A tyrosine in a loop, flanked at a short distance by prolines, is the landmark of a surface that also offers leucines, histidines and arginines. It belongs to our target, a GreA/GreB C-terminal domain-containing protein from an unclassified Asticcacaulis. Every structure and binding outcome here is computed, and none has been checked by experiment.

Target sequence: MHTPAPLLLTPRDHHALEHLVRTGADQDDALARALARKLSQVRIVSPDTMPADIVTLDTRLAFEIDGLHVHERTLVLPQDYVPDGRCISVAALRGLALLGLKAGQSAAVSHGGRIERLRLMDVLYQPEAERHIPQPACGRAANDG

The starting design is a helical minibinder of 91 residues: MSEIEKLEIEKFKLYEELLNLDPKVKFDSEEKDFLDNQNFMLKVFKKQIKKNKYKDLSEEEKKEMIKEKRKELKELRKFLKKIKKKQKKKQ

Predicted complex (target, then binder):
């Protein structure tokens, strides 16, 4: 068996994603299988040692779809998702594909019956990197509902 | 039937209404992302109903869950209204 690159998660994010798997993702579908696969490759790292250019939950990121427009989104849990153009859910294949990417990396994802190439352009705000520096809250839009 | 169960059943009915829209309705990228998220949440709902998981919650936990479910319903109703308008204009 190959040793694929690990998905780096903080204890908080690992716990949150495991909860999602337990409560809803044991269905036999593409999202459930992809989520379980990523969690099987997890390496737990403390927030202090999380590399600042990796997409984690509540990270504000900029990415391209098929080399076209740059989109700016916050990666959120499904219960925090609001369809206002400001966030992307980890329970959507696009959002799951972005989880764990490092700036400059790409991932292929099936979306709407097509294969899209997502390229991570930048990590604009990572909660782990910002926790020692006073800054505005992340771009999670839970209050916009 | 508890309030949580009533809210979940209403959520299920709205999602079924969405699935029964004209198959020719096309969804843009944001609409597809919302649908993926709602499909996941619907699967969570089906599992929770089957397991009757709401019995063991504290009153505080129930209040928070009701608040969350009402927010989800509000967003789903807004989405359904938008899609119905879109369907009407295309015909």
């Amino acid at each position: 068996m190959h040793t694929p690159a690990p998905l780096l998660l903080t204890p908080r994010d690992h716990h949150a994603l495991e909860h999602l798997v337990r409560t809803g993702a044991d269905q036999d579908d593409a999202l459930a299988r992809a989520l379980a696969r990523k969690l099987s490759q997890v390496r737990i790292v403390s927030p202090d040692t999380m590399p600042a250019d990796i997409v984690t939950l509540d990270t504000r990121l900029a990415f391209e779809i098929d080399g076209l427009h740059v989109h700016e989104r916050t990666l959120v849990l499904p219960q925090d998702y609001v369809p206002d153009g400001r966030c992307i859910s980890v329970a959507a294949l696009r959002g799951l594909a972005l989880l764990g990417l490092k700036a400059g990396q790409s991932a292929a994802v099936s979306h709407g019956g097509r294969i899209e190439r997502l390229r991570l352009m930048d990590v604009l705000y990572q909660p782990e990197a910002e926790r020692h520096i006073p800054q505005p809250a992340c771009g999670r839009a839970a209050n916009d509902g | 039937m508890s309030e949580i169960e009533k809210l979940e059943i209403e959520k299920f009915k709205l999602y079924e209404e969405l699935l029964n829209l004209d198959p020719k309705v096309k969804f843009d990228s944001e609409e597809k992302d919302f649908l993926d998220n709602q499909n996941f949440m619907l699967k969570v709902f089906k599992k929770q109903i089957k397991k009757n998981k709401y019995k063991d919650l504290s009153e505080e936990e129930k209040k928070e869950m009701i608040k969350e479910k009402r927010k989800e319903l509000k967003e789903l109703r807004k989405f359904l209204k938008k899609i119905k308008k879109k369907q009407k204009k295309k015909q």

This is our initial baseline, and it has no reliable pose on the target. Substitutions are always in the binder, and each candidate is built from, and compared with, the baseline of the moment.

With arginine in place of Glu30 and valine in place of Asp33, the binder is predicted to bind worse. Both remove acids from its second helix, but neither version docks convincingly, so there are no contacts to explain the loss.

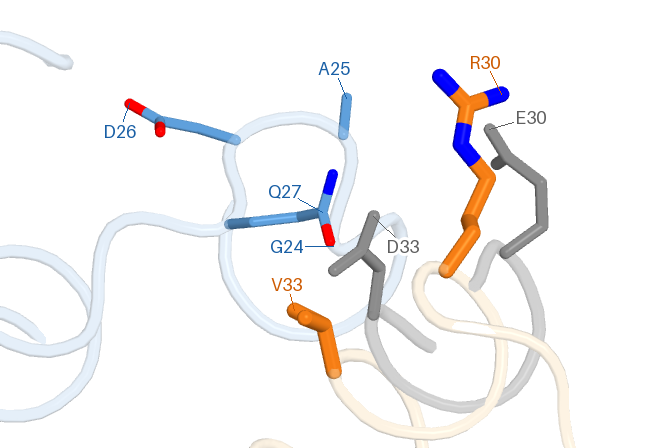
Arg30 and Val33 near target Gly24 to Gln27, with the old binder overlaid on the new pose, old side chains gray, new ones orange and target residues blue. Here and below, any dashes link polar atoms that lie close in one sampled model; some don't hold up in repeat predictions, and the text doesn't count them.

The prediction for proline in place of Ser29, histidine in place of Asn37 and glutamine in place of Glu75 is a gain. A definite pose appears. Pro29 rests against the target's Ile65, and its backbone hydrogen-bonds to Arg94. His37 fits against target Pro78, Tyr81 and Ser89, hydrogen-bonding to the serine, while Gln75, on the third helix, meets target Pro83. We cannot divide the credit, and all three enter the baseline.

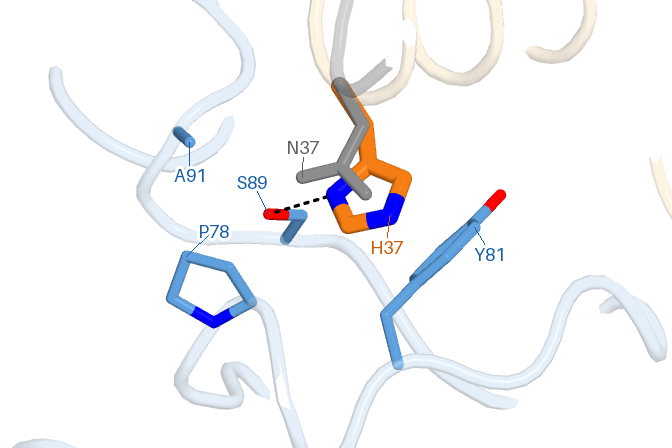
Histidine in place of Asn37, with target Pro78, Tyr81, Ser89 and Ala91.

Proline in place of Val44, arginine in place of Lys47 and glutamate in place of Lys71 make the modelled binder far less sticky. The pose dissolves. Val44 had grazed target Thr23 and Gly24, Lys47 had bonded to the backbone of target Arg22 and paired with Asp26, and Lys71 had no lasting partner. A proline within the second helix is the natural suspect, since it breaks backbone hydrogen bonding, but it is not tested alone.

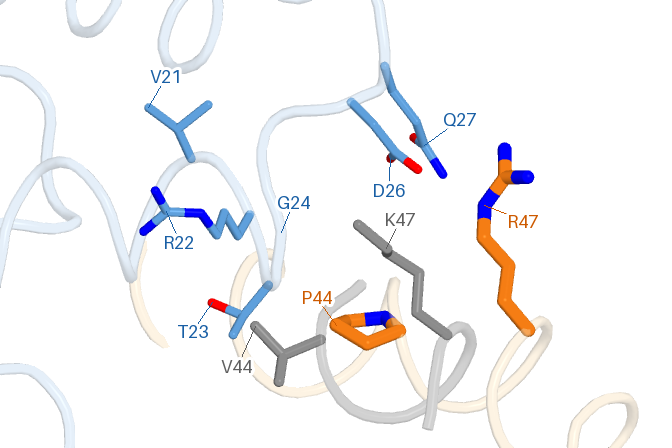
Pro44 and Arg47 laid onto the earlier pose, beside target Arg22, Thr23, Gly24 and Asp26.

With aspartate in place of Glu30, arginine in place of Lys71 and tyrosine in place of Gln87, the predicted hold is stronger. The shorter acid keeps the salt bridge to target Arg73, and the other two stay clear of the target. Meanwhile the binder's Lys32 loses both an unfavorable approach to target Arg94 and a salt bridge to Glu116. The cause of the gain is unclear, but this becomes the baseline.

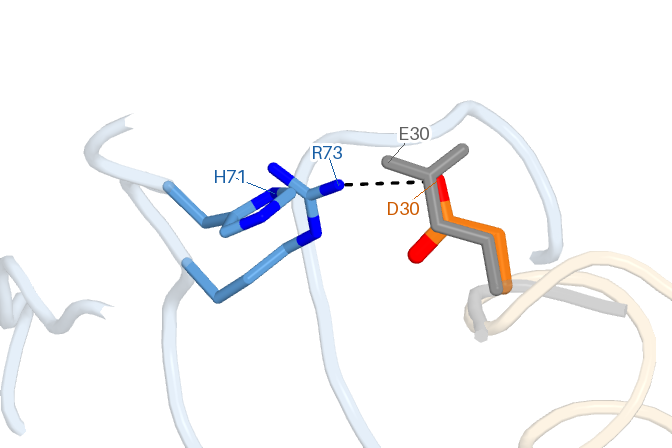
Aspartate in place of Glu30, with target His71 and Arg73.

If we put aspartate in place of Lys32, the binder is expected to bind better. The lysine lay against target His111; the aspartate keeps that contact and adds a salt bridge to target Arg94. An acid evidently suits this basic neighborhood, and we keep it.

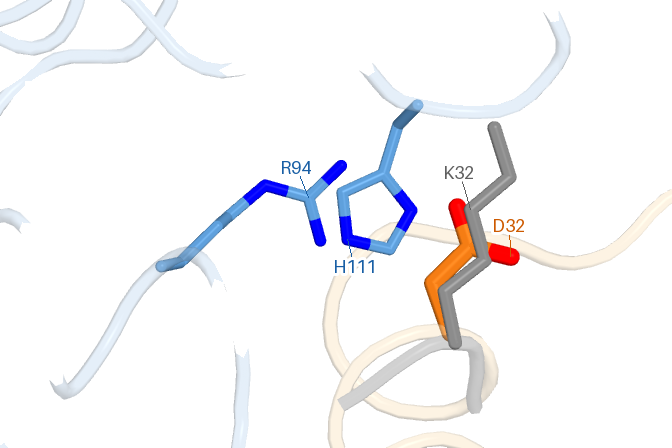
Aspartate in place of Lys32, with target Arg94 and His111.

The computed verdict on lysine in place of Asp32, lysine in place of Arg71 and glutamate in place of Gln75 is a loss. Lys32 pairs with target Glu116 but brings its positive charge up against Arg94. The binder's Asp36 also loses its hydrogen bond to target His111, and position 75 lets go of Pro83, while 71 remains uninvolved. Charge repulsion fits the preceding result, though it need not be the whole explanation.

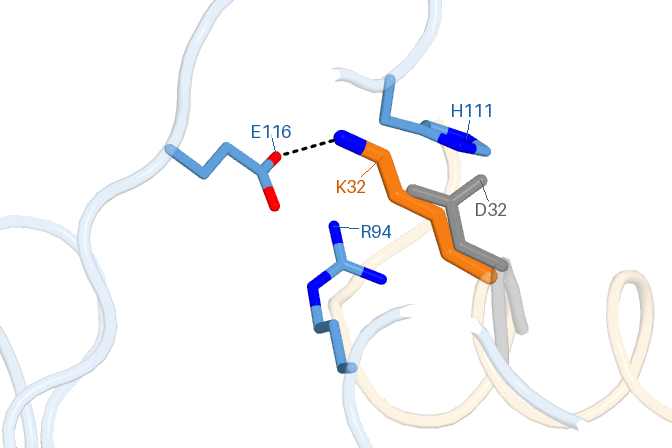
Lysine in place of Asp32, with target Arg94, His111 and Glu116.

Serine in place of Asp36 and alanine in place of Phe40 leave the binder far less sticky in the prediction. No dependable pose survives. Asp36 had sat against target Ala92, hydrogen-bonding to His111 and the backbone of Leu93. Phe40 had filled a largely nonpolar pocket formed by target Leu20, Gly24, Leu31, Pro78 and Ala91. Either truncation could be responsible.

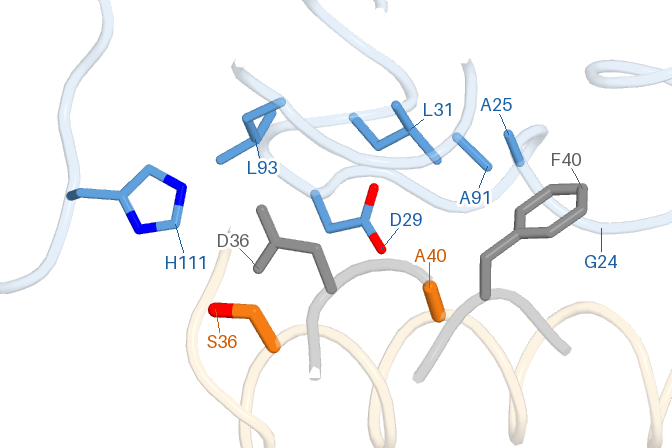
Ser36 and Ala40 laid onto the earlier pose, with target Gly24, Leu31, Ala91, Leu93 and His111.

In the candidate with tyrosine in place of Leu35, the modelled hold is much weaker. Leu35 has no steady contact with the target, yet the pose is lost. The contacts cannot explain this; perhaps the larger ring disturbs the packing of the binder's own helices.

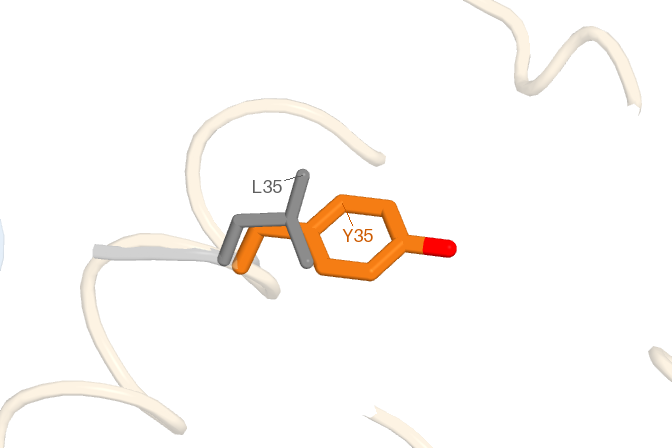
Tyrosine in place of Leu35, with no target residue near enough to draw.

Put leucine in place of Asp36, and the binder is predicted to bind far worse. It no longer docks reliably. Leucine has roughly the shape of aspartate but cannot accept hydrogen bonds from the target's Leu93 backbone or His111, which suggests that filling the space is insufficient.

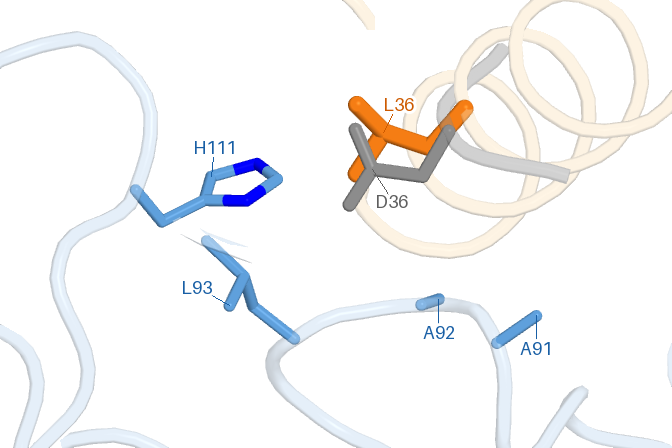
Leucine in place of Asp36, with target Ala91, Ala92, Leu93 and His111.

The prediction for serine in place of Asp36, now on its own, is a large loss. Again there is no settled pose. Serine is polar, but shorter and uncharged, so together with the leucine result this points to a need for the carboxylate's reach and hydrogen bonding. It also means the earlier pairing with Ala40 says little about position 40.

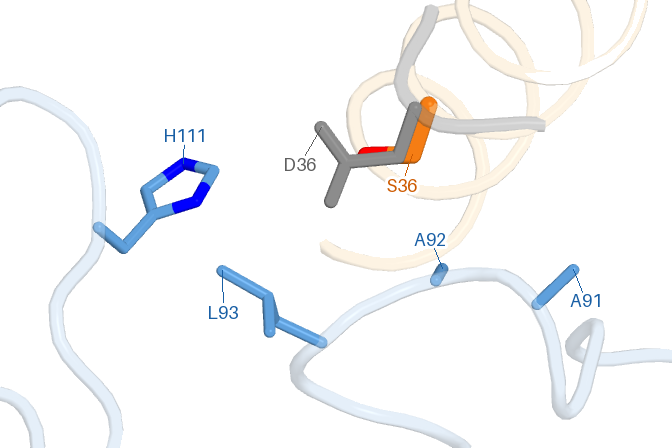
Serine in place of Asp36, with target Ala91, Ala92, Leu93 and His111.

Isoleucine in place of Asp30, valine in place of His37 and valine in place of Gln75 render the modelled binder much less sticky. The pose goes, and with it the salt bridge to target Arg73, the histidine's contacts around Tyr81 and Ser89, and the glutamine's contact with Pro83. These branched, nonpolar side chains cannot replace the polar bonds, although we cannot say which substitution costs most.

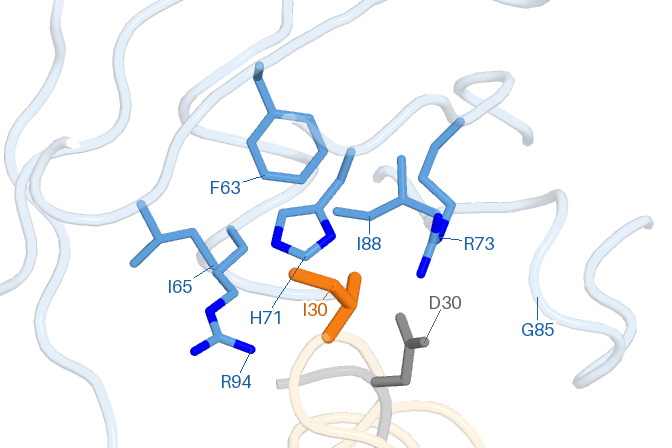
Isoleucine in place of Asp30, with target Ile65, His71, Arg73, Ile88 and Arg94.

With valine in place of Phe34, the predicted grip is far weaker. The phenylalanine, on the second helix, lies against both Tyr81 and Pro83 of the target loop, whereas valine reaches only the proline. Aromatic rings pack well against both tyrosine and proline, and the lost contact with Tyr81 probably accounts for much of the drop.

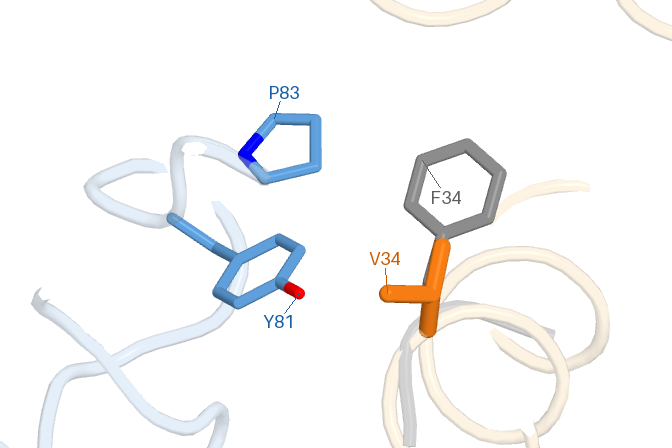
Valine in place of Phe34, with target Tyr81 and Pro83.

Given tyrosine in place of Phe40, the binder is expected to bind about equally well. The ring keeps the same pocket contacts, and its hydroxyl can account for a new hydrogen bond to target Thr23. That bond may only repay the cost of taking the hydroxyl out of water. The baseline keeps phenylalanine.

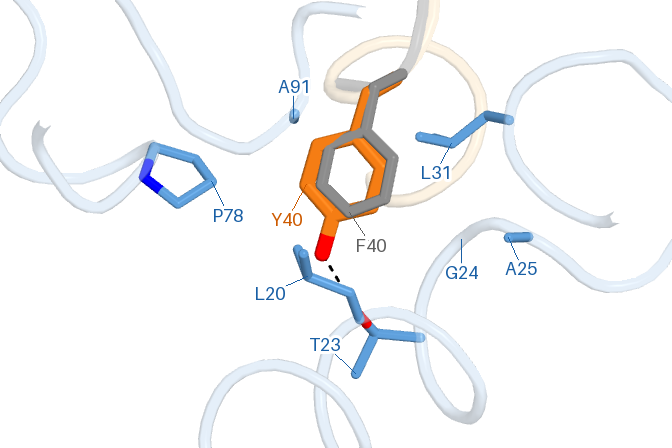
Tyrosine in place of Phe40, with target Leu20, Thr23, Gly24, Leu31, Pro78 and Ala91.

The computed outcome for leucine in place of Glu8 and glutamate in place of Pro23 is a gain. Both lie on the first helix, away from the target, and the binder's Asp32 actually loses its salt bridge to target Arg94. The contacts offer no explanation, though a better-formed helix is conceivable. Both substitutions are carried forward.

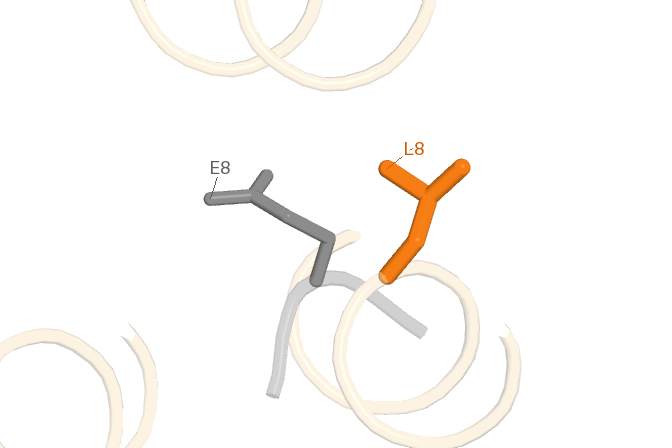
Leucine in place of Glu8, with no target residue near enough to draw.

Alanine in place of Val44 makes the binder stickier in the model. Valine had pressed on target Thr23; alanine only brushes it, and the salt bridge from binder Asp32 to target Arg94 returns. A small side chain that favors helix formation may let the second helix seat more comfortably. This is the new baseline.

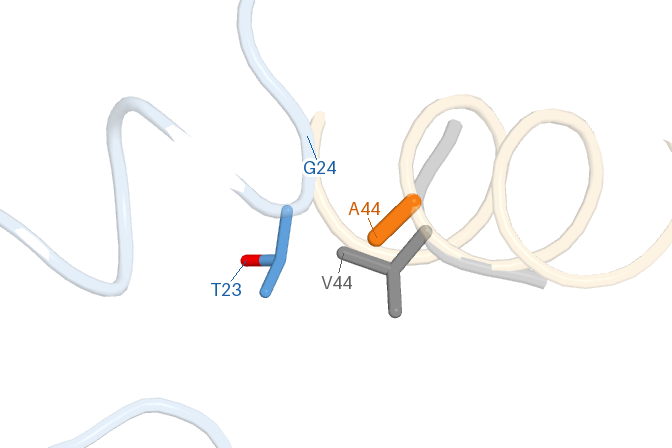
Alanine in place of Val44, with target Thr23 and Gly24.

With phenylalanine in place of Tyr15, glutamate in place of Asn20 and glycine in place of Asp56, the predicted hold is essentially unchanged. The first two are on the first helix and the third is in a loop, and none engages the target before or after. The baseline stands.

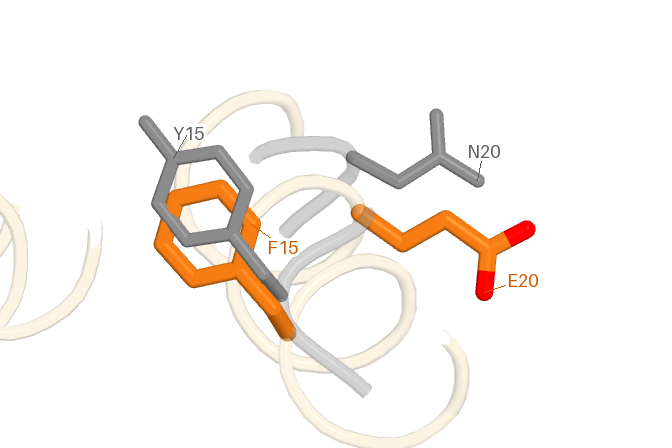
Phe15 and Glu20 in the binder, with no target residue near enough to draw.

If we put phenylalanine in place of Asp30, leucine in place of Phe40 and glutamate in place of Phe79, the binder is predicted to bind far worse. It has no credible pose. The candidate gives up the acid facing target Arg73, the ring in the Leu20 and Leu31 pocket, and another ring against Pro83. Each could plausibly hurt, and their effects cannot be separated.

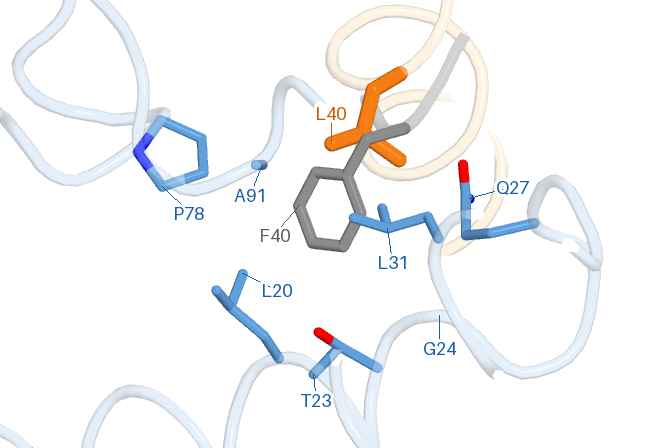
Leucine in place of Phe40, with target Leu20, Gly24, Leu31, Pro78 and Ala91.

The best design overall is therefore the baseline that gained Ala44, with a confidently modelled interface and far better predicted binding than the start: MSEIEKLLIEKFKLYEELLNLDEKVKFDPDEDDFLDHQNFMLKAFKKQIKKNKYKDLSEEEKKEMIKEKRRELKQLRKFLKKIKKKYKKKQ

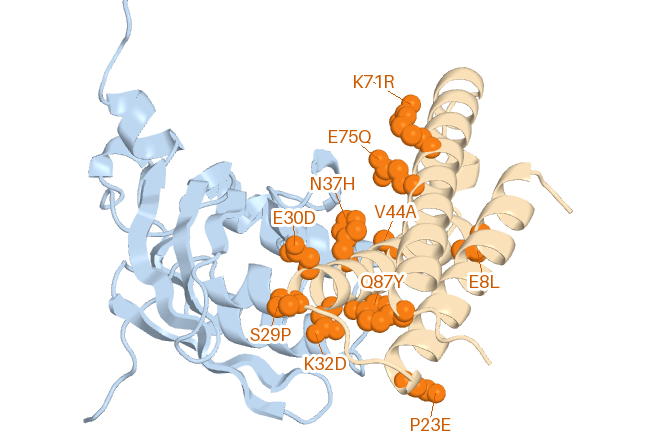
The final complex, target pale blue and binder pale orange, with side chains that differ from the start as orange spheres.

The predictions favor a binder whose second helix presents acids followed by rings. Asp30 faces target Arg73, Asp32 and Asp33 pair with Arg94, and Asp36 bonds to His111 and the Leu93 backbone. Position 34 wants an aromatic ring against target Tyr81 and Pro83, and position 40 takes phenylalanine or tyrosine in the pocket by Leu20 and Leu31. His37 at target Ser89 and Pro29 at Ile65 belong to this arrangement too, though neither is tested alone.

Around that core, the binder's Lys43 pairs with target Asp29, Lys47 bonds to the Arg22 backbone, and Gln75 and Phe79 cover Pro83. Alanine is preferred to valine at 44. The models argue against lysine at 32, serine or leucine at 36, valine at 34, and tyrosine at 35, even though Leu35 makes no steady contact with the target.